Mutating a nanobody against a bacterial DUF1330 protein

The target, a DUF1330 domain-containing protein from Pseudomonadota: MILKLTQDLSRGFVPWKEMYFENIARLEAIGGKLIFAGSEANDDNKMMVIMEFDSKEALQAFGGDEELKAKRAAAGALLETTVITPMSDESFY

The starting nanobody: QVQLQESGGGLVQAGGSLRLSCAVSGSISSIHVLGWYRQAPGKQREFVASIISSGSLDYRDSVKGRFTISRDNAKNTVYLQMNSLKPEDTAVYYCNALEIEKRGRLNYKVYWGQGTQVTVSS

Structure prediction before any mutation:
Amino acid sequence: MILKLTQDLSRGFVPWKEMYFENIARLEAIGGKLIFAGSEANDDNKMMVIMEFDSKEALQAFGGDEELKAKRAAAGALLETTVITPMSDESFY
Amino acid sequence: QVQLQESGGGLVQAGGSLRLSCAVSGSISSIHVLGWYRQAPGKQREFVASIISSGSLDYRDSVKGRFTISRDNAKNTVYLQMNSLKPEDTAVYYCNALEIEKRGRLNYKVYWGQGTQVTVSS
Repeated sequence: MILKLTQDLSRGFVPWKEMYFENIARLEAIGGKLIFAGSEANDDNKMMVIMEFDSKEALQAFGGDEELKAKRAAAGALLETTVITPMSDESFY
Repeated sequence: QVQLQESGGGLVQAGGSLRLSCAVSGSISSIHVLGWYRQAPGKQREFVASIISSGSLDYRDSVKGRFTISRDNAKNTVYLQMNSLKPEDTAVYYCNALEIEKRGRLNYKVYWGQGTQVTVSS
């Protein structure tokens, strides 16, 4: 399952990126994988992630990880702005 | 390339202690994050503890005050000291490493050990 996540940041992309590296093994532990992460060239507070999950259960475990949500928020992610969009089966990378 | 080998698991009574070791092959200076995860039967693998290259530590809330992560750069080894063990700590424990190259495109690789069994009897 491939998902697009967009969200706003309060502290730019670098603090989010460091939080990501500190915690990427948590994503892998539940069957998730990062394909891409970046911010907009003209607005470092607007970011996008493309993720892949092995199963619906893996996605649910990601969405339910309150400790990880707290770390994302501490790194500047404005969680109320997070939008998750399923990508089509015709996607490639 | 990095290889991870855990040891030190075993059977222990509740309230007891164990020290897990993870031998890291390769240069530990290239590793940005070292950590411990655990997996009980029928459950997903969950975070236990981590140490980043700057020395900052992180712990799962349920193990704070009971578990301590540390490393010995001279021995290329990371440790998990587990005290006041409870039956709910029973799991296979996995060592984990994140390697990052800082030049060019950001490249990273996540490594997992084969695991060591910890069993806490009541």

The site is mostly helical. The target offers nonpolar surface at Phe21, Ile24, Ala25 and Ala29, among charged residues such as Glu18, Glu22, Arg26, Glu28 and Lys71. The binder meets it with its CDR loops and part of its framework. Residues are numbered sequentially along each chain, without an antibody numbering scheme.

All structures and effects here are computed, not measured, and real binding may differ. Each design is built from and compared with the reference, the best design so far, which is initially the starting nanobody.

The first design puts glutamine in place of Tyr108, a CDR3 residue that hydrogen-bonds to the target's Tyr20 and rests against Ile24. Does this improve binding?

Prediction: No, it is a large regression, with no reliable placement of the binder. Glutamine can hydrogen-bond, but probably cannot cover Ile24 as a ring does.

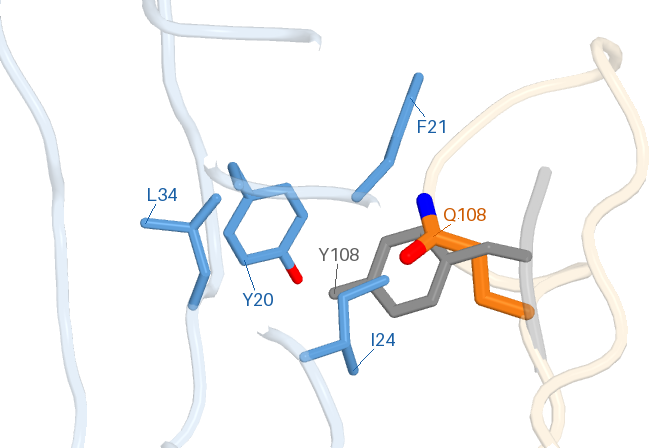
Glutamine in place of Tyr108 near the target's Tyr20, Phe21 and Ile24, with the old side chain gray, the new one orange and target residues blue. Throughout, dashed lines are the polar contacts of just the one model drawn; the text counts only contacts that most of the models share.

What is glycine in place of the same Tyr108 likely to do to binding?

Prediction: Diminish it greatly. The binder's position is again uncertain, and glycine has no side chain to offer the target's Tyr20 or Ile24.

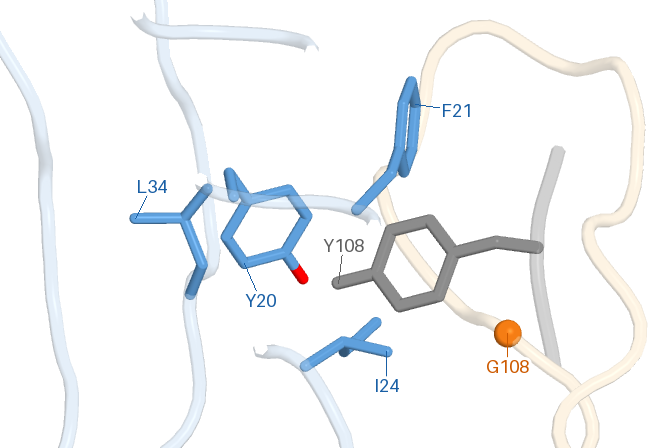
Glycine in place of Tyr108, near the target's Tyr20, Phe21 and Ile24.

How does arginine in place of Tyr108 stack up against the reference?

Prediction: Far behind it, with no trustworthy pose. Arginine is long but flexible and charged, so size alone seems no substitute for tyrosine's flat, largely nonpolar ring.

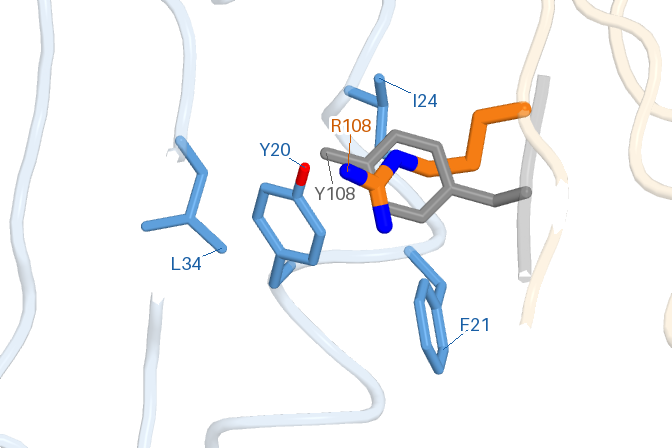
Arginine in place of Tyr108, near the target's Tyr20, Phe21 and Ile24.

In CDR1, His32 hydrogen-bonds to the target's Glu18. Is binding diminished with glutamate in place of His32?

Prediction: Yes, diminished. The complex cannot be modelled with confidence, plausibly because two negative charges now face each other.

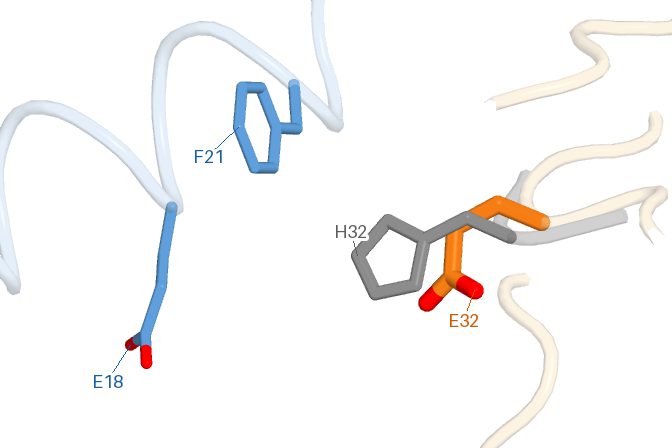
Glutamate in place of His32, beside the target's Glu18 and Phe21.

Lys102, in CDR3, makes no lasting contact with the target. Is the binder weaker or stronger with asparagine in place of Lys102?

Prediction: Much stronger, and this becomes the reference. Asn102 also stays clear of the target, but the binder's Arg103 now forms a salt bridge with Glu18 and lies against Phe21. Tyr108 switches its hydrogen bond from the target's Tyr20 to Glu28, while the binder's Arg45 leaves Ala29 and Leu98 leaves Phe21. The benefit appears indirect, through a resettled loop.

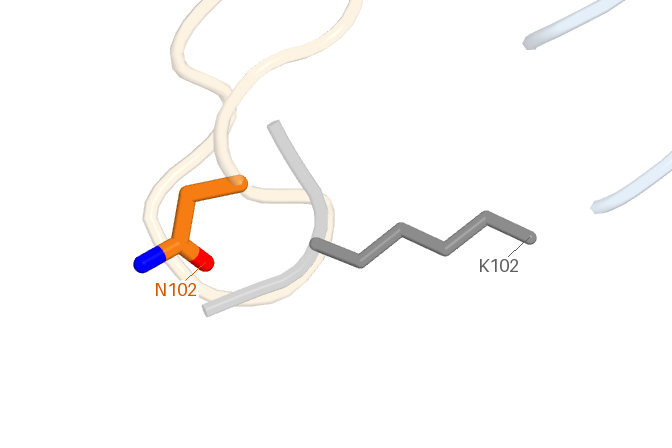
Asparagine in place of Lys102, with the old binder laid onto the new pose and no target residue close enough to draw.

Leu98, in CDR3, touches the target's Ile24. Is isoleucine in place of Leu98 likely to hurt the interaction?

Prediction: Yes, it likely does. Ile98 reaches both Ile24 and Ala25, and the binder's Leu106 and Trp112 pick up Leu34 and Ala25 respectively, but Tyr108 no longer leans on Glu28. Branching nearer the backbone may disturb the neighboring fit.

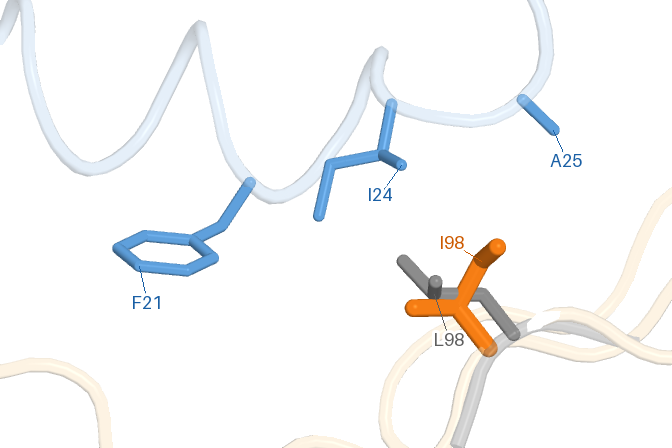
Isoleucine in place of Leu98, by the target's Phe21, Ile24 and Ala25.

Val33, in CDR1, only grazes the target's Phe21 and Glu22. Does histidine in place of Val33 improve binding?

Prediction: No, it is a regression. His33 settles against Glu22 and the binder's Leu106 reaches Leu34, but Ile52 in CDR2 loses its contact with Glu22. The larger ring may simply crowd out its neighbor.

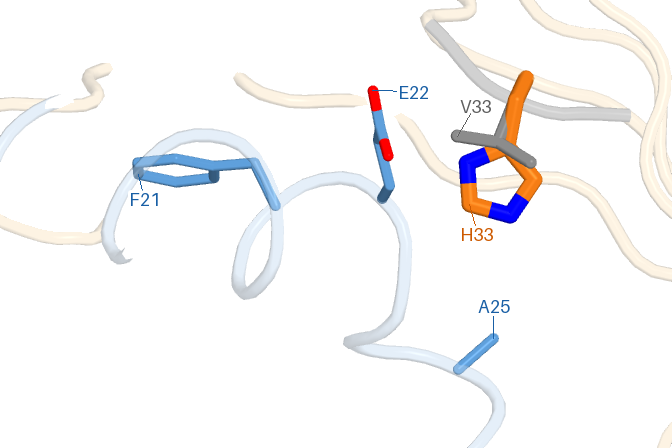
Histidine in place of Val33, by the target's Phe21, Glu22 and Ala25.

Next come valine in place of Leu106, glutamate in place of Asn107 and lysine in place of Tyr108, all in CDR3. Leu106 covers the target's Tyr20 and Phe21, Asn107 has no regular partner, and Tyr108 engages Ile24 and Glu28. What are they likely to do to binding?

Prediction: Diminish it sharply, leaving the pose in doubt. The effects cannot be separated, though the earlier designs make losing Tyr108 a reasonable suspect.

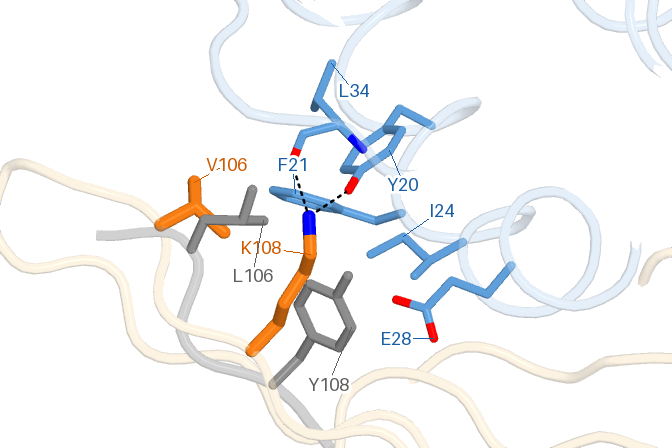
Lysine in place of Tyr108 and valine in place of Leu106, near the target's Tyr20, Phe21, Ile24 and Glu28.

The binder's Arg103 pairs with the target's Glu18 and lies along Phe21. How does threonine in place of Arg103 compare with the reference?

Prediction: Far behind it. Thr103 keeps no consistent hold on the target, presumably lacking both the charge for Glu18 and the reach for Phe21.

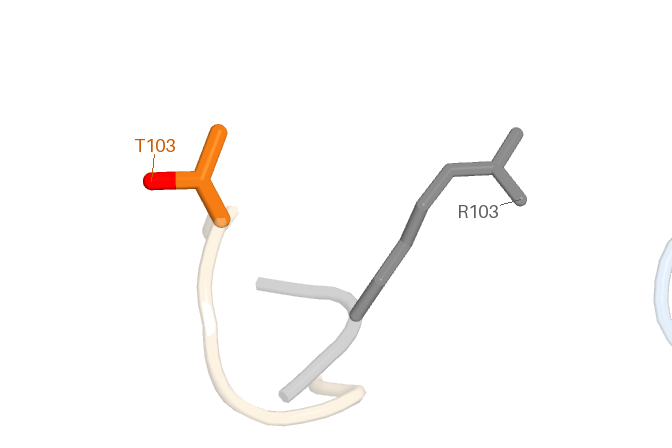
Threonine in place of Arg103, with the old binder laid onto the new pose and no target residue within drawing range.

The binder's Leu106 sits against the target's Tyr20 and Phe21. Is binding diminished with glycine in place of Leu106?

Prediction: Yes, diminished. Gly106 only brushes Phe21, and leaving those aromatic rings less covered is the likely cost.

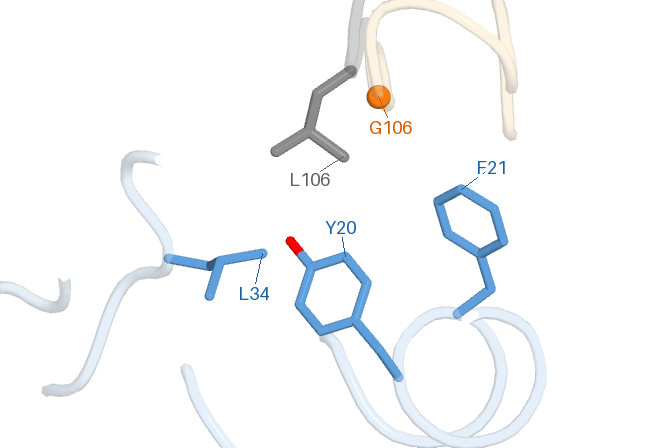
Glycine in place of Leu106, by the target's Tyr20, Phe21 and Leu34.

Another design combines glutamine in place of Arg103, tyrosine in place of Leu106 and arginine in place of Tyr108. Between them, the old residues touch the target's Glu18, Tyr20, Phe21, Ile24 and Glu28. Weaker or stronger?

Prediction: Much weaker. Gln103 makes a backbone hydrogen bond with the target's Lys17, Tyr106 finds no stable partner, and Arg108 lies on Phe21. Elsewhere the binder's Arg45 gains Ala29 and Val110 gains Glu28. These apparently cannot make up for the lost salt bridge and packing, though no single mutation can be blamed.

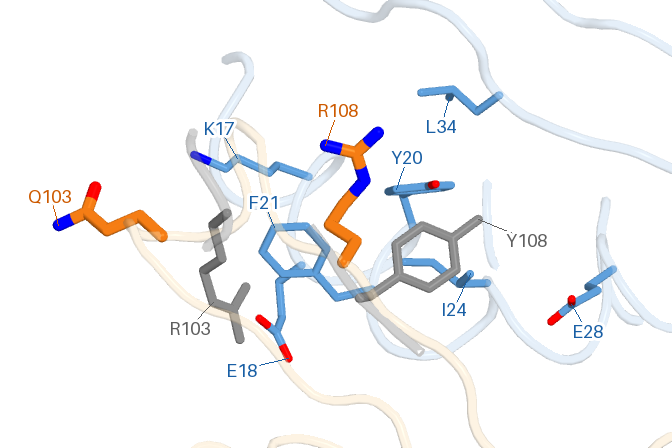
Arginine in place of Tyr108 and glutamine in place of Arg103, near the target's Lys17, Glu18, Phe21, Ile24 and Glu28.

Gly104, in CDR3, has no persistent target contact. Is serine in place of Gly104 likely to hurt the interaction?

Prediction: No, it should help, and it joins Asn102 in the reference. Ser104 has no regular partner either, so contacts do not explain the gain. Serine may steady the loop by restricting its backbone.

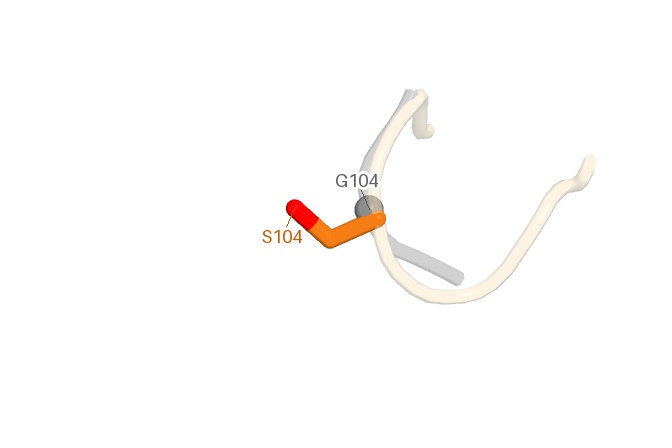
Serine in place of Gly104, with no target residue near enough to show.

Now take isoleucine in place of Val33, serine in place of Asp58 and phenylalanine in place of Ile100. Val33 by now rests on the target's Glu22, Asp58 in CDR2 forms a salt bridge with Lys71, and Ile100 in CDR3 touches Phe21. Is this an improvement?

Prediction: No, a large regression. Ile33 keeps Glu22, Ser58 hydrogen-bonds to Lys71, and Phe100 spans Phe21 and Ile24. The binder's Leu106 gains Leu34, while His32 loses a contact with Phe21. The missing charge pair or crowding around Phe21 could each be responsible.

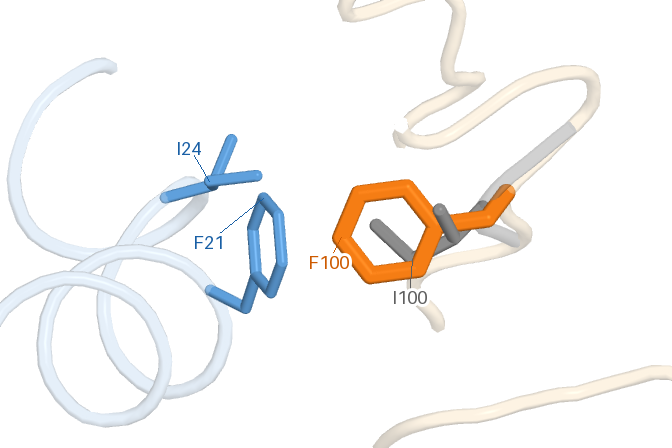
Phenylalanine in place of Ile100, by the target's Phe21 and Ile24.

The binder's Leu106 still covers the target's Tyr20 and Phe21. What is phenylalanine in place of Leu106 likely to do to binding?

Prediction: Diminish it greatly. Phe106 lies against the target's Leu34 and Phe36 instead, and the binder's Tyr108 stops leaning on Glu28. The ring may be too bulky for leucine's spot, and so shifts the loop.

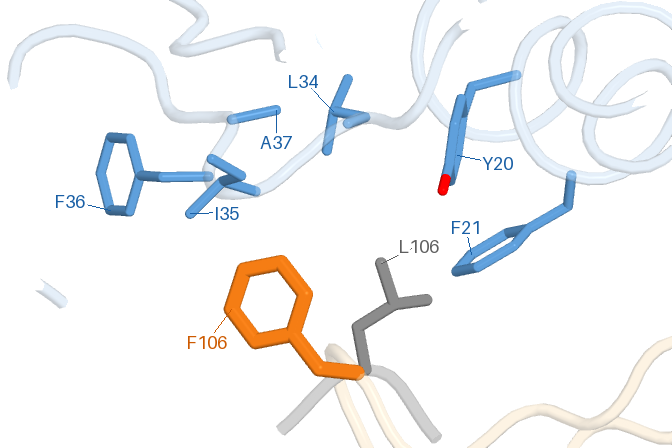
Phenylalanine in place of Leu106, near the target's Tyr20, Phe21, Leu34 and Phe36.

Consider tyrosine in place of His32, glycine in place of Leu106 and leucine in place of Val110. His32 touches the target's Phe21, Leu106 covers Tyr20 and Phe21, and Val110 in CDR3 just skims Ile24, Ala25 and Glu28. How does this design stack up against the reference?

Prediction: Ahead of it, and all these mutations carry forward. Tyr32 stays on Phe21, Gly106 hardly meets it, and the longer Leu110 fits against Ala25 and Glu28. The binder's Arg45 regains Ala29, while Val33 loses Glu22. Since Gly106 alone was a setback in an earlier reference, the gain plausibly comes from Tyr32, Leu110 or the combination.

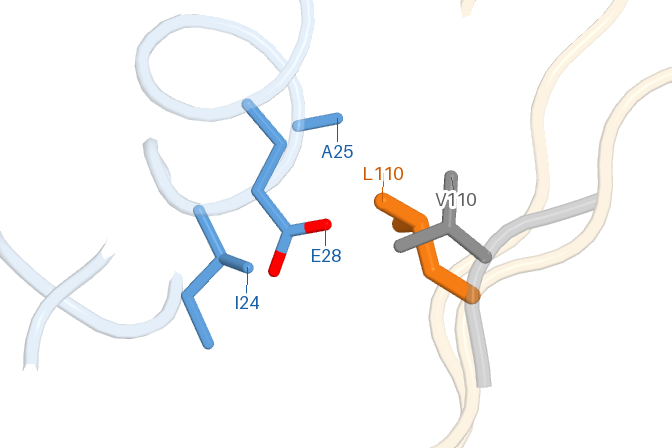
Leucine in place of Val110, by the target's Ile24, Ala25 and Glu28.

The binder's Ile52 rests against the target's Glu22. Is binding diminished with leucine in place of Ile52?

Prediction: No, it stays about level, and the reference keeps isoleucine. Leu52 makes the same contact, suggesting that either shape fits.

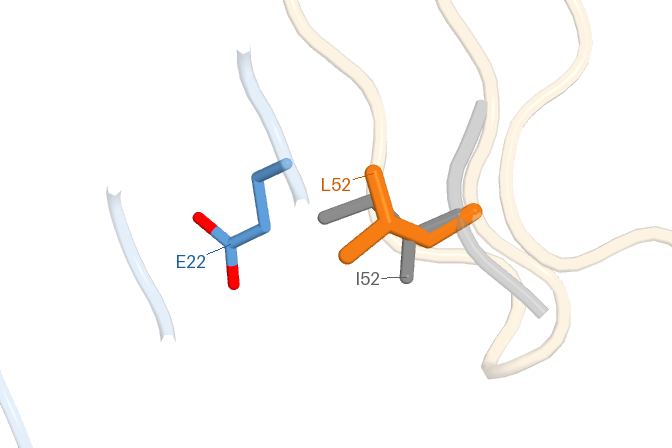
Leucine in place of Ile52, beside the target's Glu22.

The best design overall carries Tyr32, Asn102, Ser104, Gly106 and Leu110. It is predicted to bind far better than the starting nanobody, with a confidently modelled interface.

Its sequence: QVQLQESGGGLVQAGGSLRLSCAVSGSISSIYVLGWYRQAPGKQREFVASIISSGSLDYRDSVKGRFTISRDNAKNTVYLQMNSLKPEDTAVYYCNALEIENRSRGNYKLYWGQGTQVTVSS

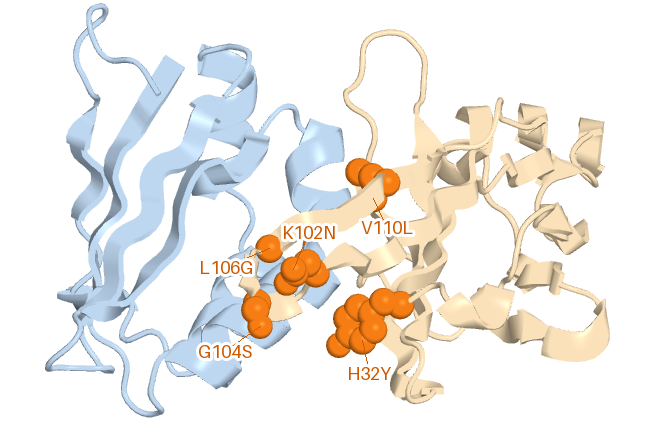
The final complex, with the target pale blue, the binder pale orange and the side chains that differ from the start as orange spheres.

What does this target want? The predictions favor a nonpolar cover for its helix, with complementary charges alongside. The binder's Tyr32 and Ile100 meet Phe21, Leu98 meets Ile24, and Leu110 meets Ala25 and Glu28. The clearest preferences are tyrosine at binder position 108, covering Ile24 and hydrogen-bonding to Glu28, and a long, positive side chain at 103 for Glu18 and Phe21. Asn102 and Ser104 seem to help through the loop's shape.

Around that core, the binder's Asp58 pairs with Lys71, and either isoleucine or leucine at 52 suits Glu22. Framework residues Tyr37, Gln44, Arg45 and Phe47 hold the target between Ala25 and Ile30, though none was varied.

The predictions argue against replacing the binder's Tyr108 or Arg103, and against glutamate at 32, histidine at 33, isoleucine at 98 or an aromatic ring at 106. Glycine at 106 is favored only in company with other mutations, and a new contact is worth judging by what it displaces.